# Side-chain substitutions in an antibody Fv against a PucR family regulator

The target was a PucR family transcriptional regulator from an unclassified Arthrobacter.

Target sequence: MRHGERVNAPAKLSLTSLLLTAKDVPIHDLAAEALGPLQKFDRTNRGELVTTLREYFKLDGSVGAVAESLGLHRNTVRYRLQQITELSGYDPTVTGDRVQLWIALIALELA

Starting Fv, numbered sequentially along each chain: VH: QVQLQQSGPELVRPGVSVKISCKGSGYTFTYSVMHWVKQSHAESLEWIGVISLDDGETNYNQKFKDKATMTVDISSSTAYLELARLTSEDSAIYYCARTRLPTDTIAYWGQGTLVTVSS VL: DIVMTQTPKFLLVSAGDKVTITCKASQSVRRLLTWYQQKPGQSPKLLIYYASYRYAGVPDRFTGSGYGTDFTFTISTVQAEDLAVYFCQQRLNQKYTFGGGTKVEIK

Backbone model:
Amino acid sequence: MRHGERVNAPAKLSLTSLLLTAKDVPIHDLAAEALGPLQKFDRTNRGELVTTLREYFKLDGSVGAVAESLGLHRNTVRYRLQQITELSGYDPTVTGDRVQLWIALIALELA
Amino acid sequence: QVQLQQSGPELVRPGVSVKISCKGSGYTFTYSVMHWVKQSHAESLEWIGVISLDDGETNYNQKFKDKATMTVDISSSTAYLELARLTSEDSAIYYCARTRLPTDTIAYWGQGTLVTVSS
Amino acid sequence: DIVMTQTPKFLLVSAGDKVTITCKASQSVRRLLTWYQQKPGQSPKLLIYYASYRYAGVPDRFTGSGYGTDFTFTISTVQAEDLAVYFCQQRLNQKYTFGGGTKVEIK
């Protein structure tokens, strides 16, 4: 269980910012564990799994919008999302897992 | 290994319809799509459309919307292209083709089906 | 619709020559550009995808480059077996358009 130091909370706080700045949570290690297999796949196969995941979050989980953005058939996006699930252990179509992957992706991009 | 076997040549009169089959092997239908391409002569390839092999959803080139109908029979692993009210302009080689995942690039082509419309 | 203009239409070359084929798109297709080879009596074969990535088993004398609207396909040292028609193909917005083809003949 992480514990953030909640000091001087403004009227509105970002849970993402609190999690990413928490000193006792190894966010970058957790991100590497979830996303590392995707990065390895992409390097080895000239793949686009991390890019596809980023677009999926950017476009609010719309398979159709991701397909248009990447120039793919919607079935190819669905196939890549299945690959992301198999390699990361998290299903980006399931809300809890999606949050895990989203935080991991943000942490990866700050490293 | 992915293989696509198309039905044999068709010699038909103007005004009739023809239905071309494309039977696949060495792949699963999950996430698979089938493209259809017309070749009128050696230097003319035209995309007809794509059909999703898992639910039959289609996307047609506007040029072919009133000419072509794509269907799939999942139980037999067979895709179909029907061409209606044939004219001499429909004489061509017709290919089925499948994409390679995850790049979504057309990589596997059938041998082609020659349709000749005698006038 | 996106128009693909492929040039030249025809090349007669000697074995060992360099072949250069260009495709121009009427609007940006980013890197969603593919090159195919079709030998006489055969189906098209995939050579290059994403403008520059060589498909598995394709010899390294075949290369592609470009991004956006201007694309180039090159055979660095043409061989007799390279006699074929070559096509570019774009797939932006899940719409597929082929170039008009380039017939390459070897003297």

All structures and binding changes were computed rather than measured, and reflect a model's assessment of each variant's interface.

## The heavy-chain CDR3 loop

The first design carried H:T103E in CDR-H3 (H: and L: mark the binder's heavy and light chains, and target residues have no prefix). The original threonine only grazed L72 and R80. With glutamate introduced, the predicted affinity for the target rose, and the substitution was kept. The new side chain remained just as peripheral. Elsewhere, L:Q94 settled against H73, while H:Y31 lost its packing with Q82, H:D54 its salt bridge to R78, and L:Y50 its hydrogen bond to E48. A negative charge near R80 may have helped, but the contacts offered no clear explanation.

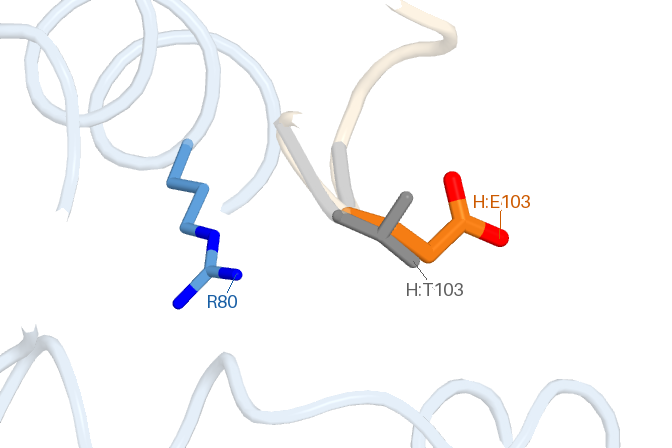
H:T103E beside R80, with the old side chain in gray, the new one in orange and the target in blue. Here and below, any dashes link polar atoms that lie close in one sampled model; only those that persist from model to model count as bonds in the text.

Next came H:P102W, replacing a proline that rested against F41, Y79 and R80 and hydrogen-bonded to R80 through its backbone. The result was that predicted binding deteriorated, so proline stayed. Tryptophan kept the backbone bond and reached N45, but no longer packed against R80. H:Y31 also eased away from N75 and H:L101 from T76, and L:R30 lost its hydrogen bond to the S69 backbone. The large indole probably found room at the expense of the surrounding fit.

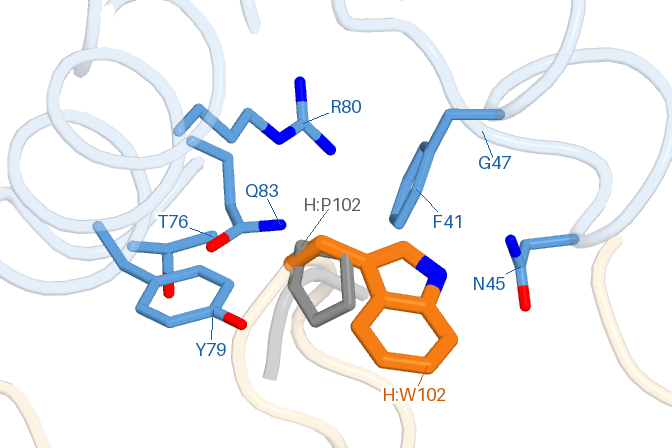
H:P102W among target residues including F41, N45, Y79 and R80.

## Charged contacts and their neighbors in CDR-H2 and CDR-L1

H:E57G removed a CDR-H2 glutamate that formed a salt bridge with R74. Predicted affinity was roughly at parity with the best design so far, and the substitution was not adopted. Glycine made only a glancing contact with R74. The bridge therefore seemed dispensable, perhaps because nearby H:D55 could pair with the same arginine.

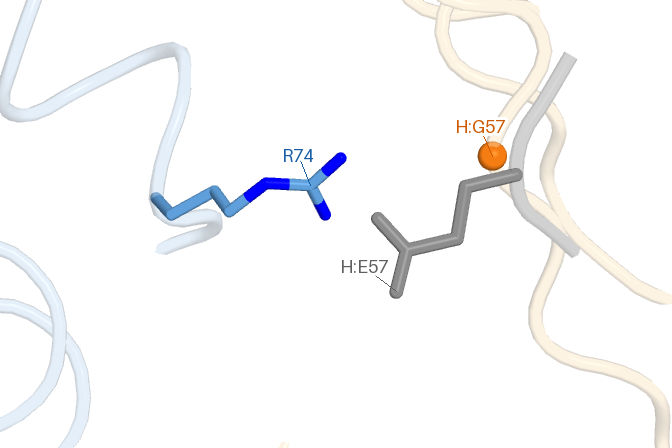
H:E57G beside target residue R74.

In CDR-L1, L:R31K replaced an arginine that was salt-bridged to E48. As a variant of the best design so far, this was predicted to be about as effective a binder, and arginine was retained. Lysine formed the same bridge, as its positive charge would suggest. Such a conservative exchange could not reveal whether the bridge itself mattered.

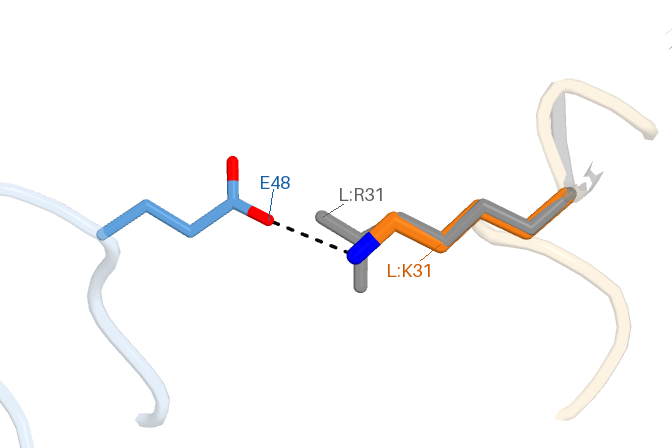
L:R31K beside target residue E48.

One position along, L:L32F enlarged a leucine that brushed L70 and G71. The binder with phenylalanine about matched the best design so far in predicted binding and was set aside. The ring did lie more closely against G71, but this small patch of target loop apparently offered little to gain.

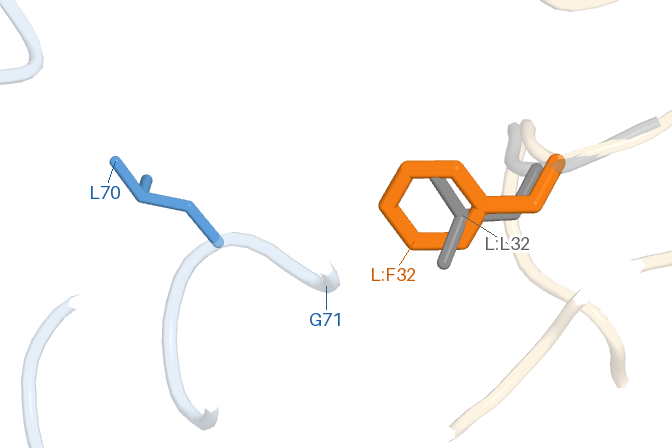
L:L32F beside target residues L70 and G71.

## The target's Y79 helix and the surface around E48

The next design combined H:Y31N in CDR-H1 with L:Y50H in CDR-L2. The heavy-chain tyrosine lay along N75, R78 and Y79 and hydrogen-bonded to Q82, whereas the light-chain tyrosine merely skirted E48, L72 and R80. So altered, the binder was expected to bind less readily, and neither substitution was kept. H:N31 packed only against Y79, L:H50 stayed loosely near E48, and H:S52 gained a hydrogen bond to H73. Reduced coverage of the helix was a plausible cause, although the two substitutions were not separated.

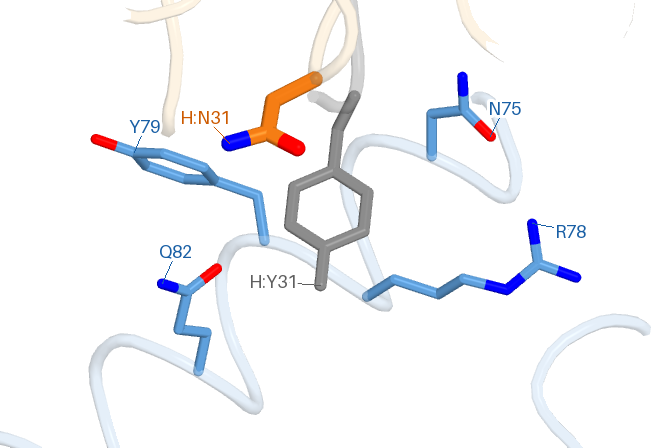
H:Y31N with target residues N75, R78, Y79 and Q82.

H:L101Q, L:R31Y and L:Y53W were then made together. The leucine had sat against T76 and Y79, the arginine had paired with E48, and the CDR-L2 tyrosine had leaned on R46. With these introduced, predicted affinity fell sharply, and the design was dropped. The complex could not be modelled reliably, so the new contacts were unknown. A polar amide may have suited the Y79 ring less well than leucine did, but any of the three substitutions could have contributed.

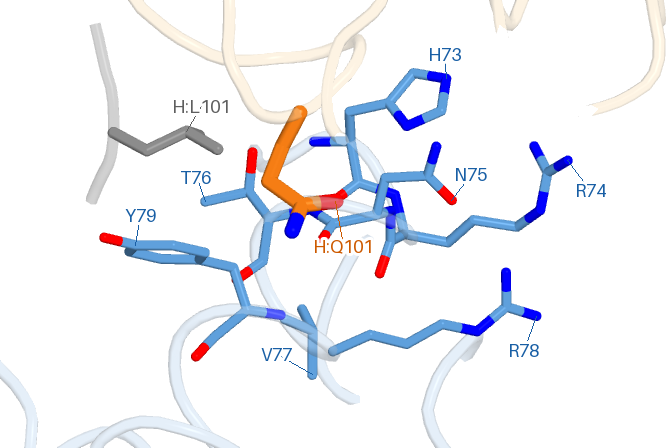
H:L101Q, with the variant laid onto the earlier design's pose, beside target residues H73 through Y79.

Another design paired H:Y31R with L:R31Q, replacing the tyrosine that spanned N75, R78, Y79 and Q82 and the arginine that bridged to E48. The upshot was poorer predicted binding, and both were discarded. H:R31 only skimmed N75, Y79 and Q82, and L:Q31 scarcely reached E48. A flexible, positive side chain near R78 was probably a poor stand-in for an aromatic ring, though its effect was not isolated.

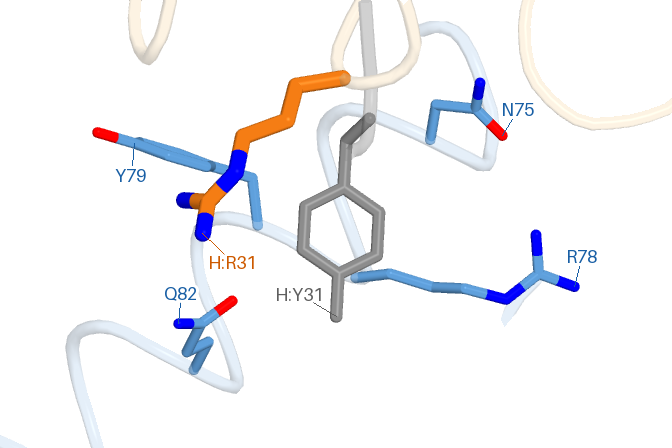
H:Y31R with target residues N75, R78, Y79 and Q82.

The same two positions changed again in a design carrying H:Y31L, H:E103Q and L:R31Y. Besides the tyrosine on the helix and the partner of E48, this replaced the glutamate on the fringe of L72 and R80. The variant showed a large loss of predicted affinity and was not kept. No dependable binding arrangement emerged. Both designs containing L:R31Y had now fared very poorly, which cast suspicion on a bulky ring there, but each had also altered a residue lying against Y79.

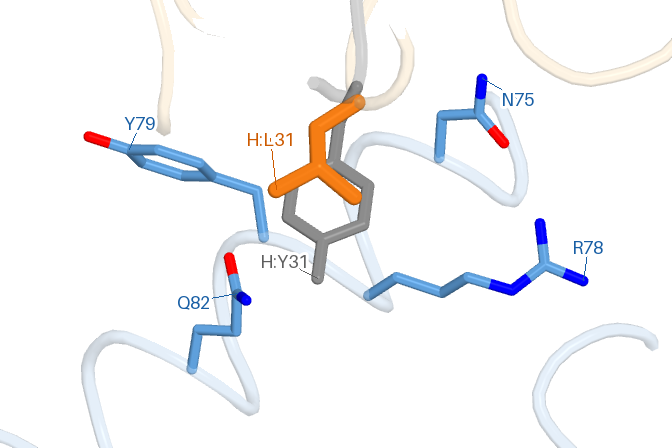
H:Y31L with target residues N75, R78, Y79 and Q82.

H:D55Y and H:L101F put aromatic rings in place of an aspartate bridged to R74 and the leucine against T76 and Y79. As a variant of the best design so far, this was predicted to be a much weaker binder, and it was rejected. Its position on the target was too uncertain to assign contacts. Lost charge pairing, crowding against the helix, or both might have been responsible.

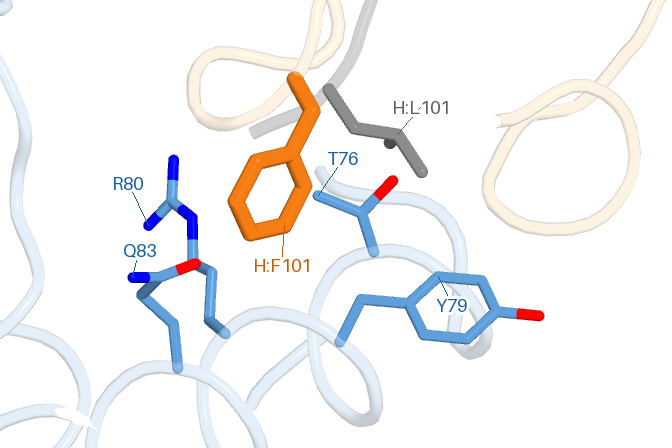
H:L101F with target residues T76, Y79, R80 and Q83.

## CDR-H1 and CDR-H2 around N75 and Y79

H:S32D was combined with L:R31N. The serine lay at the margin of N75, and the arginine held the salt bridge to E48. The resulting binder was predicted to outbind the best design so far, and both substitutions were carried forward. H:D32 remained marginal to N75, and L:N31 had no persistent target contact. H:Y31 regained its packing with Q82, while L:Q94 lost its own with H73. The E48 bridge was evidently not essential. Aspartate may have adjusted the seating of the adjacent tyrosine, but neither substitution could be credited alone.

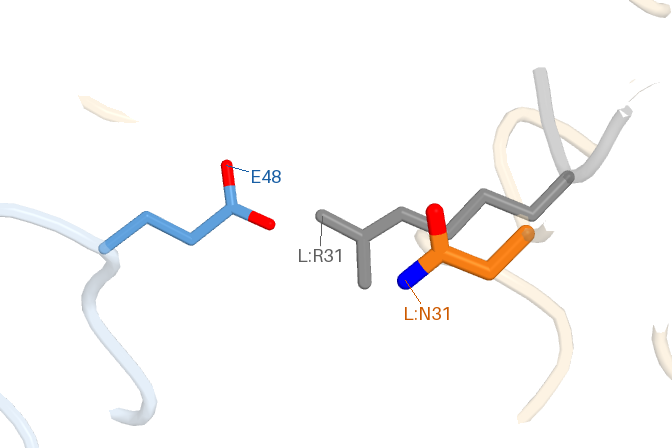
L:R31N beside target residue E48.

H:S52K replaced a small CDR-H2 residue that, by this stage, hydrogen-bonded to H73 and R74. With lysine there, the binder was expected to bind far less readily, and serine stayed. The model found no reliable placement for the variant. Because this was a single substitution, the loss could be assigned to it: a long, positive side chain probably lacked room at the start of the helix and was repelled by R74.

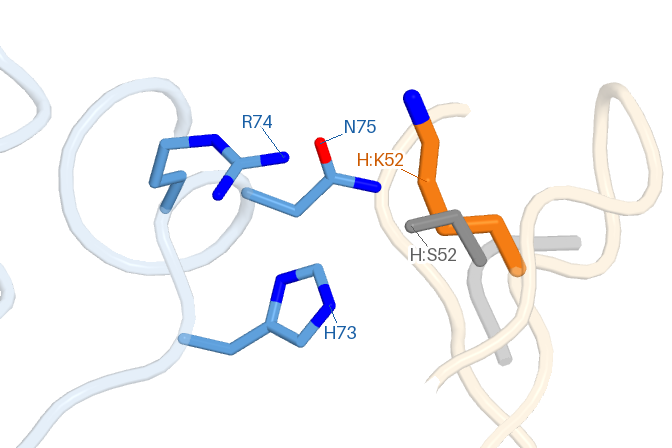
H:S52K with target residues H73, R74 and N75.

The following design joined H:F29S in CDR-H1 to H:T99V in CDR-H3. The phenylalanine rested against Y79, while the threonine made no consistent contact with the target. With the pair introduced, predicted affinity rose, and this became the best design so far. H:S29 only brushed Y79, H:V99 still had no lasting contact, and the bridge from H:D55 to R74 was lost. These contacts did not explain the gain, which may have arisen from a change in loop shape.

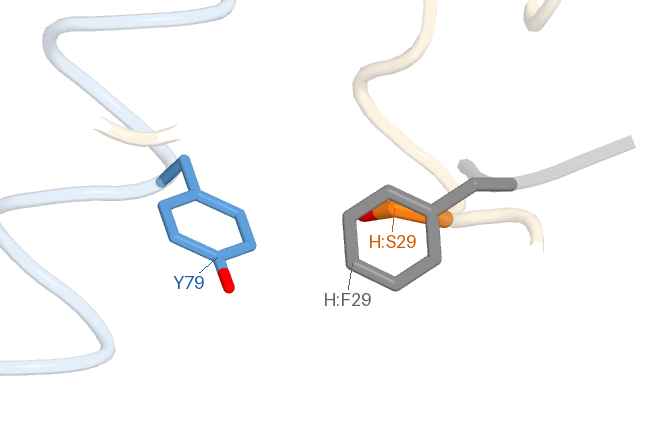
H:F29S beside target residue Y79.

## The F41 and Q83 patch and the light-chain rim

H:Y27V, H:P102N and L:R91K were introduced together. H:Y27 in CDR-H1 had no regular target contact, and L:R91 in CDR-L3 lightly touched G71 and L72. H:P102 nestled among F41, Y79, R80 and Q83, with its backbone bonded to R80. The outcome was that predicted binding improved, and all three were kept.

H:N102 preserved the backbone bond and the packing with F41 and Y79, and hydrogen-bonded to Q83, although it no longer packed against R80 or Q83. H:V27 and L:K91 behaved much like their predecessors. Backbone hydrogen bonds appeared from H:Y31 to N75 and from H:L101 to T76, the latter replacing a packing contact. H:D104 moved against H73 and gave up its hydrogen bond to T76. A compact amide able to pair with Q83 was an attractive explanation, though this design did not isolate it.

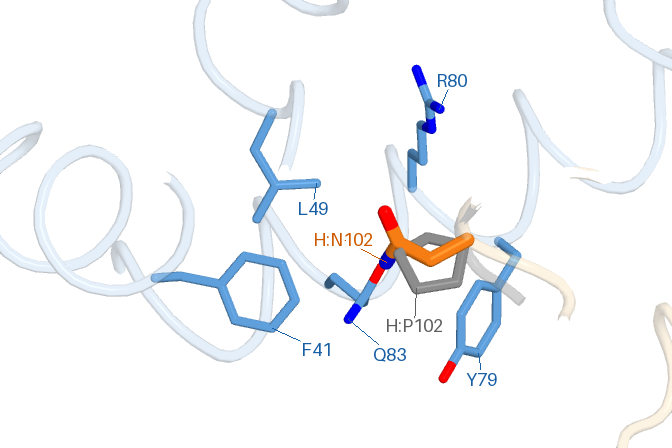
H:P102N among target residues F41, L49, Y79, R80 and Q83.

A further design carried H:Y31I, L:L32F and L:Y53W. H:Y31 covered N75, R78, Y79 and Q82, L:L32 grazed L70 and G71, and L:Y53 lay against R46. This variant lost predicted affinity and was not adopted. Isoleucine kept the backbone bond to N75 and most of the packing, but fell short of Q82. Phenylalanine pressed against L70 and G71, tryptophan stayed on R46, and L:R30 lost its bond to the S69 backbone. Since L:L32F alone had been about neutral in an earlier background, the other substitutions were likelier causes.

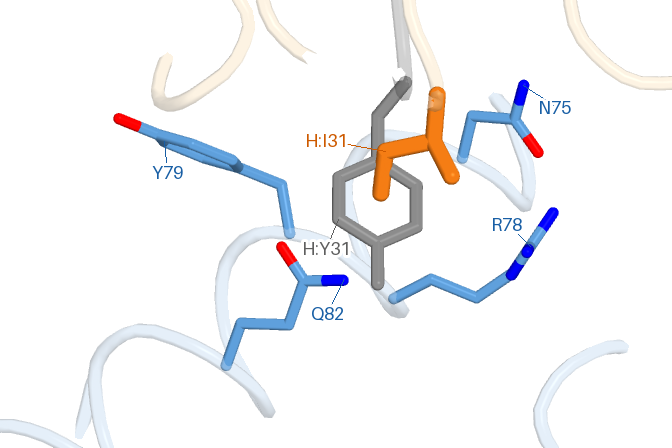
H:Y31I with target residues N75, R78, Y79 and Q82.

L:R54Y changed a CDR-L2 arginine that only just reached R46. As a variant of the best design so far, it was predicted to bind about equally well, and arginine was left in place. Tyrosine was similarly remote from R46, suggesting that the position was too peripheral for its charge to matter much.

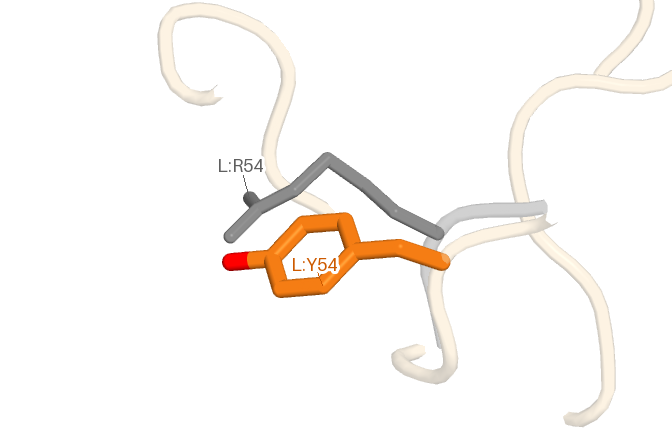
L:R54Y, with no target residue close enough to be drawn.

H:N102P and L:K91N restored proline in CDR-H3 and shortened a CDR-L3 side chain. H:N102 had packed against F41 and Y79 and bonded to R80 and Q83, while L:K91 had skimmed G71 and L72. The binder with this pair underperformed the best design so far in predicted binding, so neither was kept.

Proline retained the F41 and Y79 packing and the backbone bond to R80, but lay against Q83 without a hydrogen bond. L:N91 brushed only G71. The backbone bonds from H:Y31 to N75 and H:L101 to T76 disappeared, as did the packing of H:V33 with N75. In exchange, H:S29 settled on Y79, H:L101 packed against T76 again, and H:D104 recovered its bond to T76. This partial reversal supported a role for asparagine at H:102, with the caveat that L:91 had changed both times.

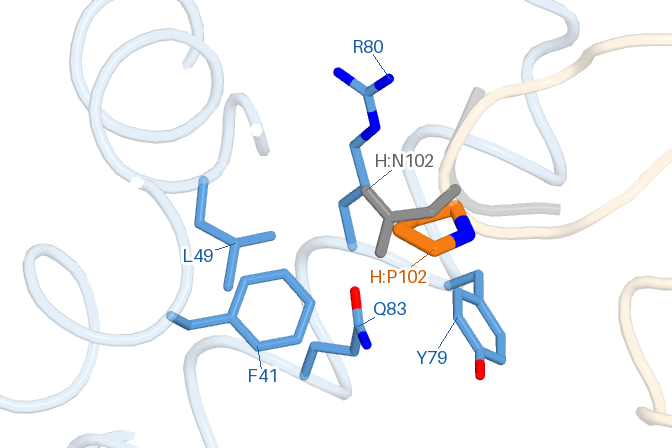
H:N102P among target residues F41, L49, Y79, R80 and Q83.

## The whole interface

The best design overall carried H:Y27V, H:F29S, H:S32D, H:T99V, H:P102N, H:T103E, L:R31N and L:R91K. It was predicted to bind far better than the starting Fv, and its interface was modelled with confidence.

Final sequence: VH: QVQLQQSGPELVRPGVSVKISCKGSGVTSTYDVMHWVKQSHAESLEWIGVISLDDGETNYNQKFKDKATMTVDISSSTAYLELARLTSEDSAIYYCARVRLNEDTIAYWGQGTLVTVSS VL: DIVMTQTPKFLLVSAGDKVTITCKASQSVRNLLTWYQQKPGQSPKLLIYYASYRYAGVPDRFTGSGYGTDFTFTISTVQAEDLAVYFCQQKLNQKYTFGGGTKVEIK

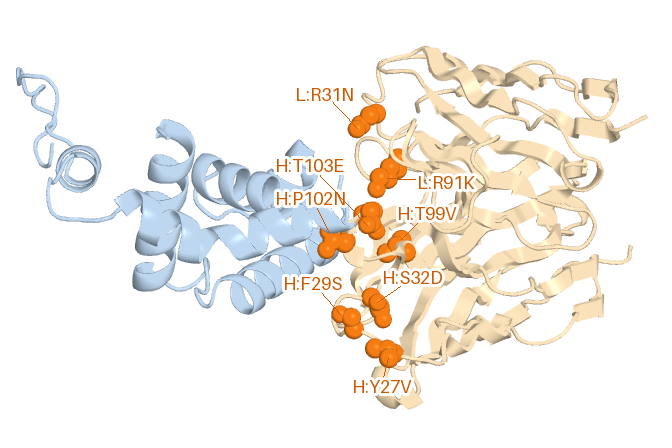
The whole final complex, with the target in pale blue, the binder in pale orange and the side chains that differ from the start as orange spheres.

The predictions favored a heavy chain fitted closely to the target helix from R74 to Q83. Tyrosine suited H:31, where it covered N75, R78, Y79 and Q82, and leucine suited H:101 against Y79. Every design that replaced either fared worse, although always with other substitutions present. At H:102, a compact polar residue that could lie against F41 and Y79 while bonding to Q83 appeared preferable.

Near the start of the helix, the favored design used a small hydrogen-bonding serine at H:52 with acidic neighbors. H:D54 bonded to N75, and both H:D55 and H:E57 bridged to R74 in the final model, though H:E57 had earlier seemed expendable. H:V33, H:V50, H:D104 and L:Q94 surrounded the L72 and H73 loop, and L:R30 bonded to the S69 backbone, but none of these was varied. At the rim, L:Y53 rested on R46, glutamate was favored over threonine at H:103, and no salt bridge to E48 was required.

The predictions argued most directly against lysine at H:52 and tryptophan at H:102. Less certainly, they disfavored new aromatic rings at H:55, H:101 and L:31. Overall, they favored keeping the tyrosine across the helix and using compact, hydrogen-bonding side chains at its two ends.